Nanobody variants against bacterial mannose-6-phosphate isomerase

The starting design is a nanobody that meets bacterial mannose-6-phosphate isomerase with both its framework and its CDR loops.

Target sequence: MQRVVVANQARFAAEKMQKVPLFESGRFFCDLYCLAPGQSQRVHSHAESDKVYYVLSGRATIQVGGEVDEVDAGIAVLAPAGLAHGVDNRTAGPVTLLVFMAPRPEHG

Starting nanobody: EVQLLESGGGEVQPGGSLRLSCAASGFTFSDYFMSWYRQAPGKQREWVSTIDDGGTADYAESVKGRFTISRDNAKNTLYLQMSSLRAEDTAVYYCAKIEKPTLDDDGIRKNYWGQGTLVTVKP

The predicted pose of the binder on its target:
């Protein structure tokens, strides 16, 4: 079996948020997103792919479509295909998210 | 003009302690989150600790329990008290003023950085 200790994969860099690949296949990918205080993933969309944000630690500010909310650890958020979505860390602590996307986007 | 000047670095034995300072000017210090980052040779600059404008702090897991961030708003000074130092703590340490994030940004932003202060933990 392929397995990883997700907490051991977290890393935080000064230039921008980090995306740590955990698993992928021809059908999906699964990354760990790591946002230091003040970092973000810009709002974007995927015409053909659904994305799930699952907050592992900290409190993320997440946008899906026209809705923006603060999302605590233990909560998952669906960004359906075609809807704008993004995430901010507006706190003094680290934010990590497990991120799934299926199907894999061809061009993002 | 935003200016950040780190000091207090030096050589120390494993298990030792150092206190870093960052003198800030050119902005209203008390209104901003302030951070320490560090860069070991050949590595990316990594997050160490952040203190918010209300004095609440958080830390990277690798330093939690050993490092303490604090601020003195009257002196426009950020501090990092480091204890139980290990060889892997050897790095140039940078003070940073944290800009507010936006959902319109790719996470790339222009934090203001100091020049850094070198901490060397001897073998």
């Amino acid at each position: 079996m392929q397995r990883v200790v997700v907490a051991n994969q977290a890393r935080f860099a000064a230039e921008k948020m980090q995306k740590v690949p955990l698993f992928e296949s021809g059908r999906f990918f699964c990354d760990l997103y790591c946002l230091a205080p003040g970092q973000s993933q810009r709002v974007h969309s995927h015409a053909e792919s659904d994305k799930v944000y699952y907050v592992l630690s900290g409190r993320a500010t997440i946008q899906v479509g026209g809705e923006v909310d603060e999302v605590d650890a233990g909560i998952a958020v669906l960004a359906p295909a075609g809807l704008a979505h993004g995430v901010d860390n507006r706190t003094a602590g680290p934010v990590t998210l497990l991120v799934f996307m299926a199907p894999r986007p061809e061009h993002g | 003009e935003v200016q950040l000047l780190e000091s207090g670095g030096g050589e120390v034995q494993p298990g030792g302690s150092l206190r870093l300072s960052c003198a800030a000017s050119g902005f209203t210090f008390s209104d901003y989150f302030m951070s320490w980052y560090r860069q070991a040779p050949g590595k990316q600059r990594e997050w160490v600790s952040t203190i918010d404008d209300g004095g609440t702090a958080d830390y990277a897991e690798s330093v939690k329990g050993r490092f303490t961030i604090s601020r003195d708003n009257a002196k426009n000074t950020l501090y990092l008290q480091m204890s139980s130092l290990r060889a892997e703590d050897t790095a140039v340490y940078y003070c940073a003023k944290i800009e507010k994030p936006t959902l319109d940004d790719d996470g790339i932003r222009k934090n203001y950085w100091g020049q850094g202060t070198l901490v060397t933990v001897k073998p």

Numbering runs sequentially along each chain, without an antibody scheme. The binder's framework residues Y37, R45 and W113 gather around target A14, while its F33, W47, T50 and D58 cover the target loops around P37 and T91 to P94. In CDR3, P101 rests against target G38, D88 and R90, and L103 lies on the target strand G86 to D88. All structures and outcomes here are computed predictions, and none is a laboratory measurement. Each variant adds binder mutations to the current lead, initially the starting design, and is compared with it.

1. Q: What do D52G in CDR2 and L103Y in CDR3 do together? A: Predicted affinity falls sharply, and the starting design stays. Binder D52 only grazes target A92, whereas L103 shares a backbone hydrogen bond with target V43 and nestles against V68 and G86 to D88. The variant cannot be placed reliably on the target. Tyrosine may be too bulky, or glycine may loosen CDR2.

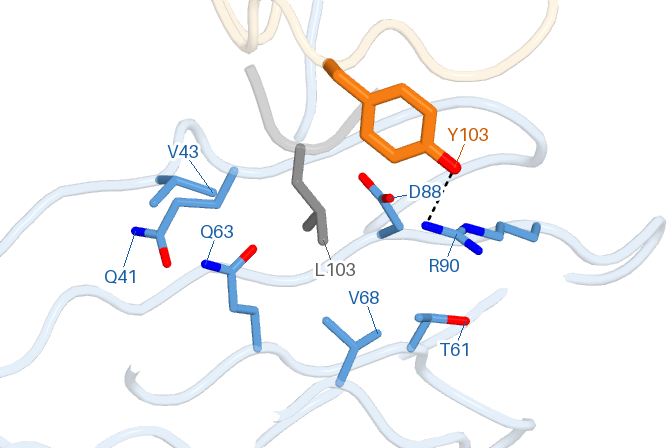
L103Y near target V43, Q63, V68 and D88, with the old side chain gray, the new one orange and target residues blue. In every panel, a dashed line is a polar contact in that particular model; only those that persist from model to model count as bonds in the text.

2. Q: How do P101L and D105N, both in CDR3, fare? A: They bring a large predicted loss and are dropped. In the current lead, P101 sits against target G38, D88 and R90, and D105 skims target S40 and R42. No dependable binding arrangement emerges for the variant. Replacing compact proline with leucine could crowd the site, though the mutations are not separated.

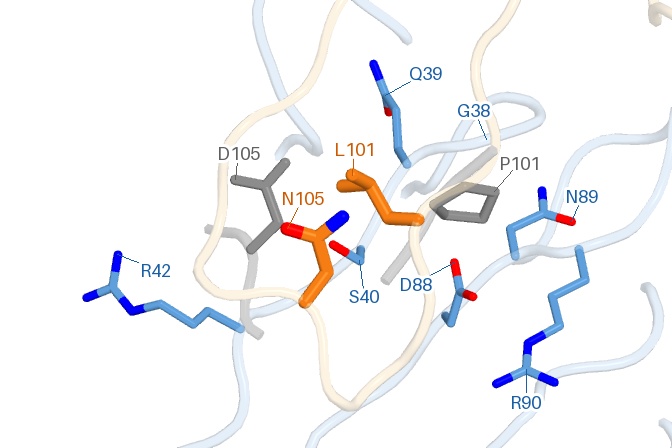
P101L and D105N beside target G38, S40, R42, D88 and R90.

3. Q: What about D106E and R109S in CDR3? A: Predicted affinity rises, and this variant becomes the current lead. Binder D106 hardly reaches target R42, but the longer glutamate forms a salt bridge with it. Binder position 109 trades a hydrogen bond to the target's G38 backbone for one to its A14 backbone, and adds a backbone pairing with target E15. Binder L103 also gains contact with target Q63. Either mutation, or both, may be responsible.

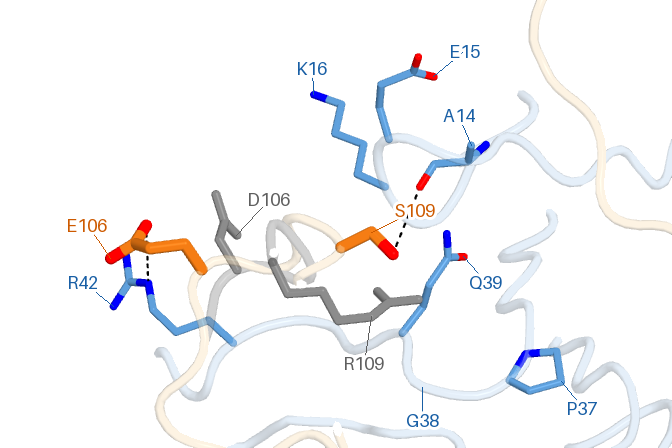
R109S and D106E with target A14, E15, G38 and R42.

4. Q: What happens with E106Y alone? A: Predicted affinity is about the same, so E106 stays. Tyrosine gives up the salt bridge and leans against target R42 instead. Aromatic rings often sit well against arginine, which may compensate for the missing charge pair.

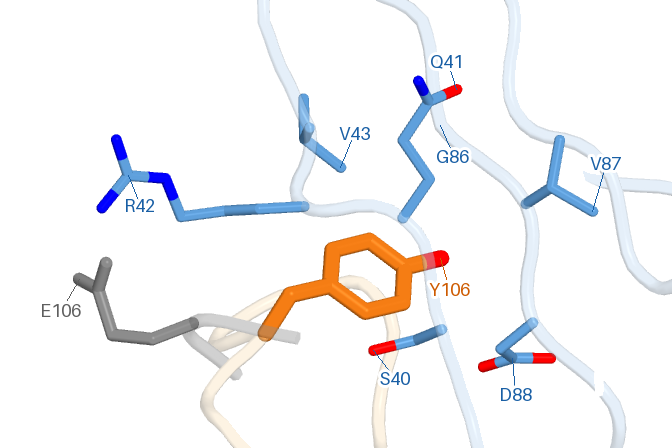
E106Y near target S40 to V43, with the old binder overlaid on the new pose.

5. Q: Where do L103M and D105Y in CDR3 take the design? A: The result is a predicted gain, and both are carried forward. Binder M103 keeps the backbone bond to target V43, leaves V68 and adds target T61 and I62. Its flexible, unbranched chain plausibly fits better across these strands. Binder Y105 only brushes target R42, where aspartate brushed both S40 and R42.

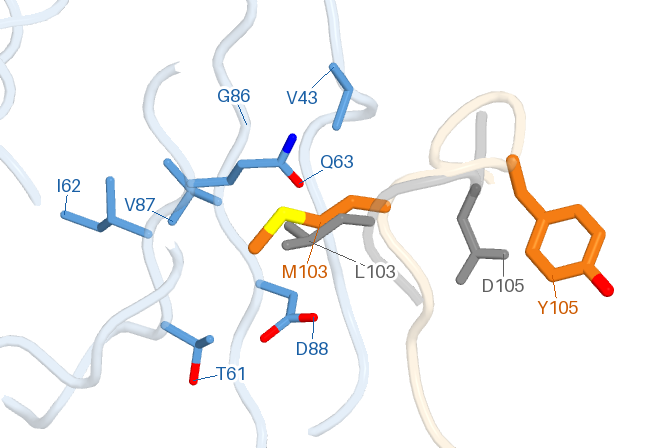
L103M and D105Y with target V43, T61 to Q63 and G86 to D88.

6. Q: What does the reversal M103L do with Y105 in place? A: Predicted affinity decreases, so M103 remains. Leucine contacts target V68 but loses methionine's strand contacts and the bond to V43. Hydrogen bonds from binder T102 to target S40 and binder S109 to target E15 also disappear. This single mutation isolates a preference for methionine over leucine.

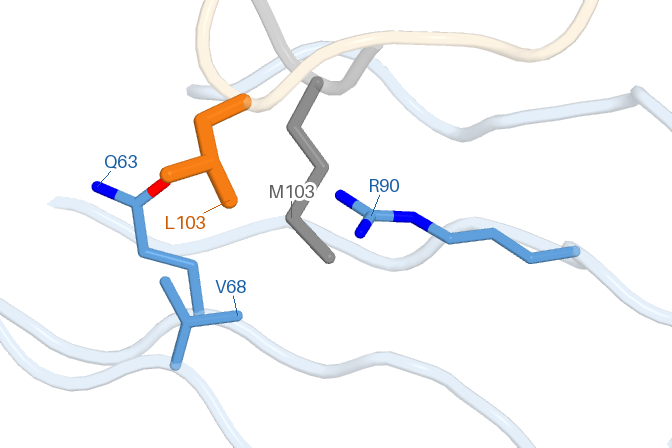
M103L near target Q63, V68 and R90, with the old binder overlaid on the new pose.

7. Q: How does CDR3 respond to P101H and I108H? A: The variant is inferior by the score and is set aside. Binder H101 hydrogen bonds to the backbone of target G38 but loses proline's contacts with D88 and R90. Binder position 108 just skims target E15 either way. The lost packing at 101 seems the likelier cause, though the pair cannot prove it.

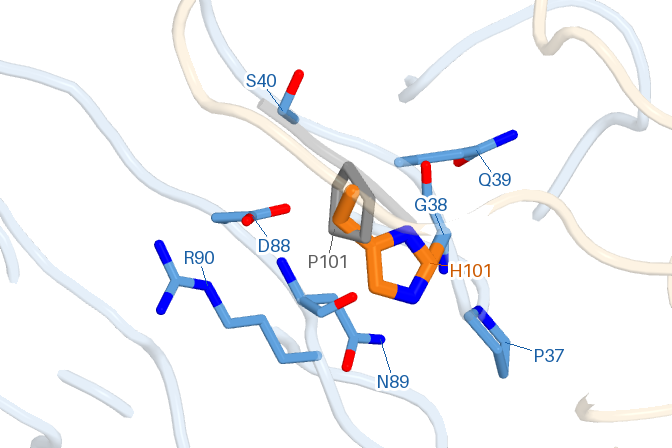
P101H among target G38, S40, D88 and R90.

8. Q: What follows from D58H in CDR2? A: Predicted affinity is higher, and H58 joins the current lead. Aspartate lies against target G93 and P94, while histidine lies against A92 and G93. A flat, largely neutral ring may suit this uncharged stretch of loop better than a carboxylate, which is costly to shield from water.

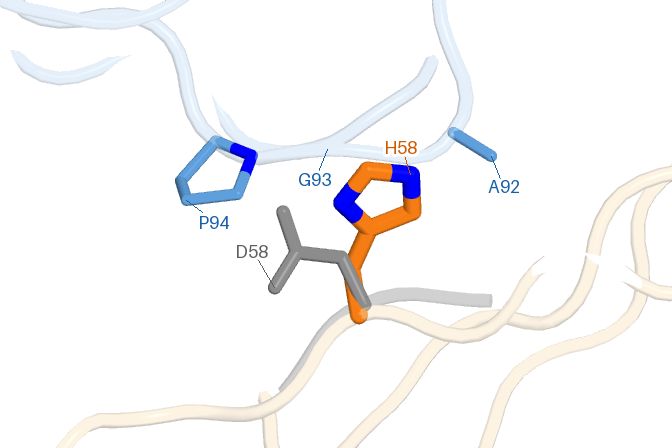
D58H beside target A92, G93 and P94.

9. Q: What of M103I and G107D in CDR3? A: Predicted affinity holds roughly steady, and neither is kept. Of methionine's target contacts, isoleucine retains only packing against V43. Binder position 107 swaps a backbone pairing with target S40 for a hydrogen bond to the R42 backbone, and binder T102 loses its bond to S40. The new bond may compensate, but the contacts do not really explain why so much loss costs so little.

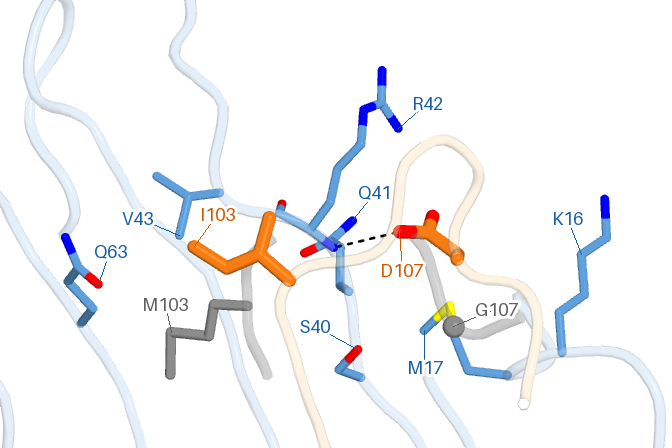
M103I and G107D with target S40, R42, V43 and Q63.

10. Q: How do F33L in CDR1 and I98Q in CDR3 compare with the current lead? A: Predicted affinity is far lower, and both are discarded. Binder F33 covers target T91 and A92, but leucine reaches only A92. Binder I98 sits at the fringe of target P37 and G38, whereas glutamine presses on P37 and hydrogen bonds to its backbone. Losing the ring or partly burying a polar amide could outweigh that bond.

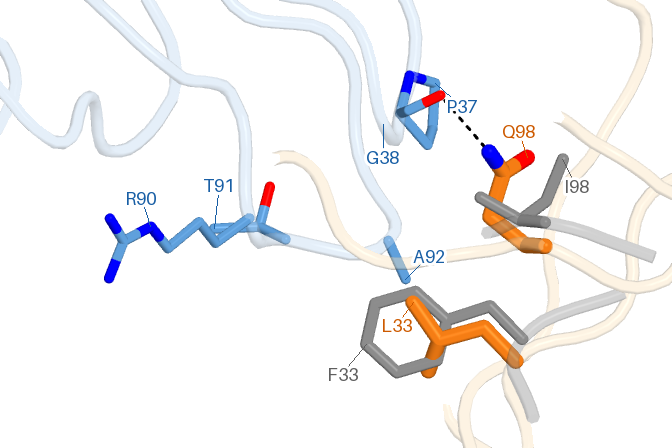
F33L and I98Q near target P37, G38, T91 and A92.

11. Q: What is the effect of H58I in CDR2? A: Predicted affinity falls steeply, so H58 stays. Isoleucine touches the same target residues, A92 and G93, while binder S109 loses its backbone bond to target E15. These contacts hardly account for so large a loss. A branched side chain may fit this loop less well than a flat ring.

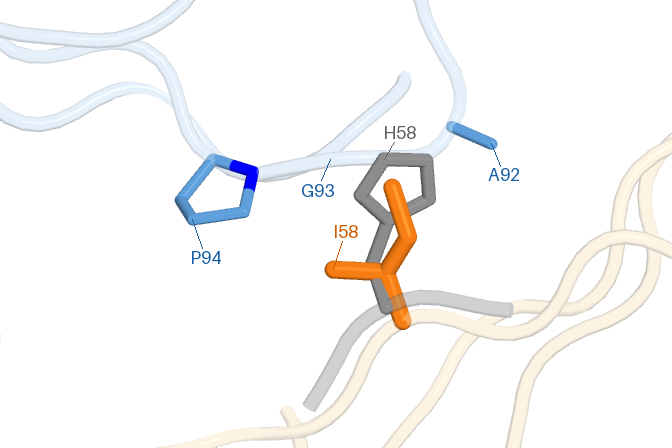
H58I beside target A92, G93 and P94.

12. Q: What comes of T102L and I108E in CDR3? A: There is no clear predicted gain or loss, and the current lead stands. Binder position 102 bonds to target S40 through its backbone, which leucine also does. Binder I108 lightly touches target E15 and K16, and glutamate only E15. Neither side chain appears to carry much of the interface.

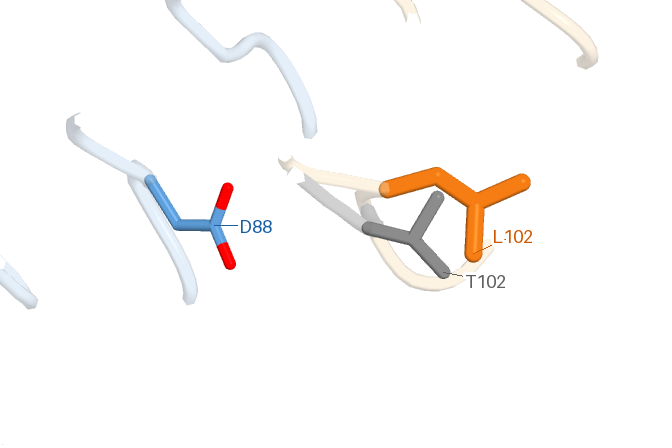
T102L near target D88.

13. Q: And T102R on its own? A: Predicted affinity is essentially unchanged, and T102 is retained. The backbone bond to target S40 goes, and arginine merely grazes target S40 and D88, forming no salt bridge. That backbone bond therefore seems dispensable.

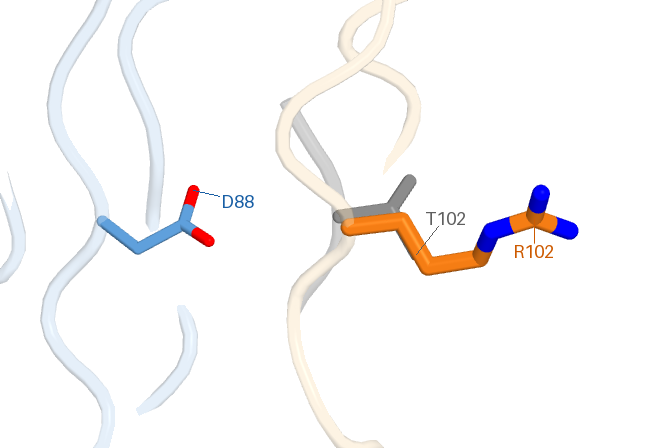
T102R near target D88.

14. Q: What does P101A do in CDR3? A: The variant is about level by the score, so P101 stays. Alanine keeps contact with target G38 and D88 but loses R90, while binder M103 gains a backbone hydrogen bond to target D88. Taken with the leucine and histidine variants, this suggests that compactness at 101 matters more than the proline ring.

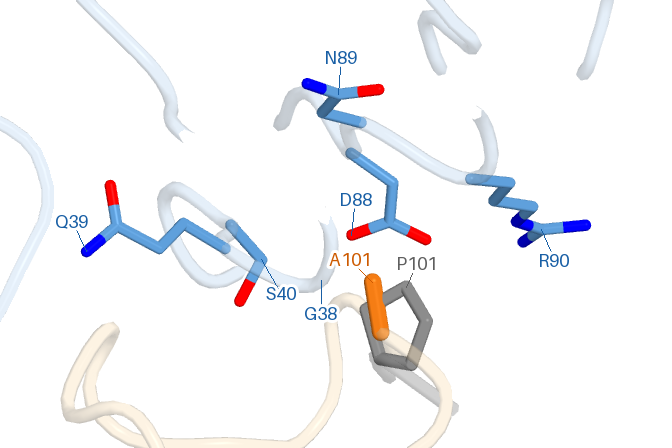
P101A among target G38, S40, D88 and R90.

15. Q: How do F33Y in CDR1 and Y105F in CDR3 turn out? A: Predicted affinity scarcely moves, and neither is adopted. Binder Y33 preserves the contacts with target T91 and A92 and adds a hydrogen bond to the R90 backbone. In the current lead, Y105 makes a backbone bond to target S40, whereas F105 only skims S40 to R42. The bond between binder S109 and target E15 is also lost, so gains and losses may cancel.

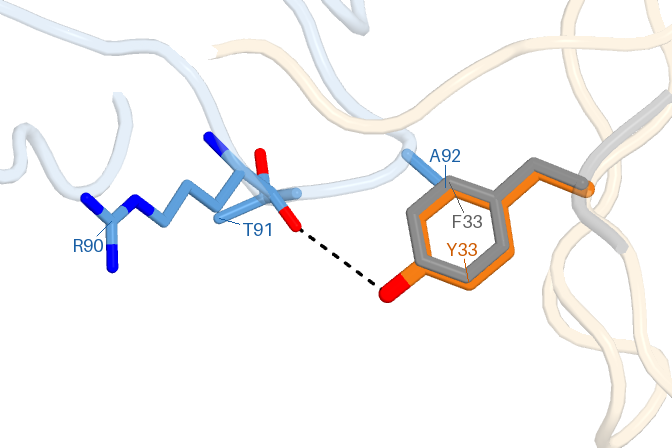
F33Y beside target R90, T91 and A92.

16. Q: What if F33Y is paired with E106D in CDR3? A: Predicted affinity stays about the same, and the current lead is kept. Binder Y33 again covers target T91 and A92 and bonds to the R90 backbone. Binder E106, which now forms a salt bridge with target K19 and rests on R42, becomes an aspartate that scarcely reaches R42. Binder S109 gains a hydrogen bond to the target's E15 backbone. The salt bridge again appears replaceable.

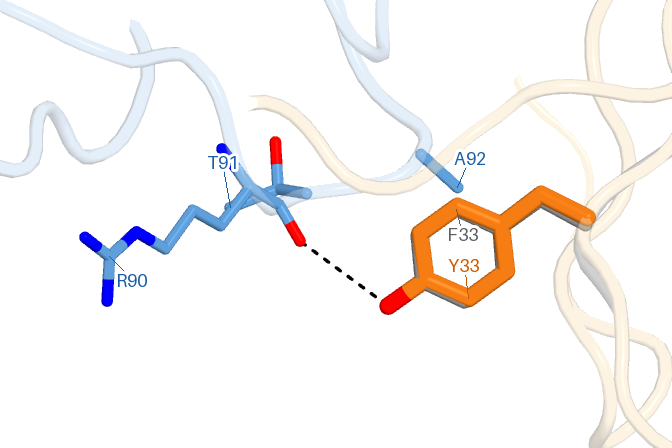
F33Y with target R90, T91 and A92.

The best design overall is variant 8, which carries D58H, L103M, D105Y, D106E and R109S. Its predicted affinity is far higher than that of the starting design, and its interface is modelled with confidence.

Final nanobody: EVQLLESGGGEVQPGGSLRLSCAASGFTFSDYFMSWYRQAPGKQREWVSTIDDGGTAHYAESVKGRFTISRDNAKNTLYLQMSSLRAEDTAVYYCAKIEKPTMDYEGISKNYWGQGTLVTVKP

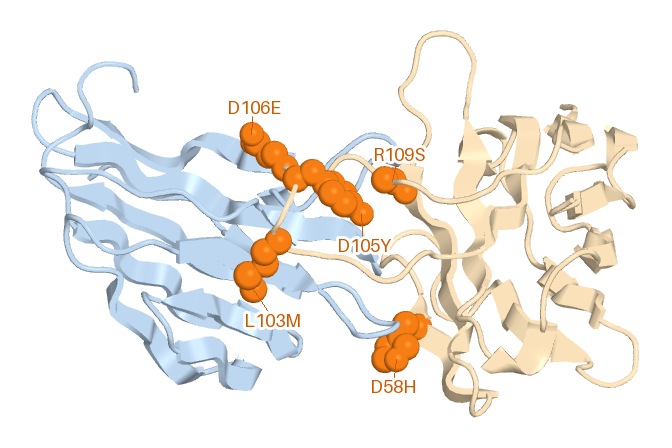
The whole final complex, with the target pale blue, the binder pale orange and side chains that differ from the start as orange spheres.

What, then, does this target want? The predictions favor a binder whose framework surrounds target A14, with W47 against target F12, A36, P37 and P94, although these framework positions are never varied. Along the target loop from T91 to G93, they favor rings: histidine at binder position 58 and, apparently, phenylalanine or tyrosine at 33. In CDR3, they favor compact proline or alanine at 101, and methionine over leucine at 103, spanning target V43, T61 to Q63 and G86 to D88. Isoleucine there is tolerated alongside G107D. Binder E106 and S109 are favored as a pair, though the salt bridge seems optional, and binder positions 102, 105 and 108 accept some variety.

The predictions argue most directly against isoleucine at binder position 58 and a return to leucine at 103. Larger residues at 101, tyrosine at 103 and leucine at 33 also look best avoided, but each appears only with a second mutation that may account for the predicted loss.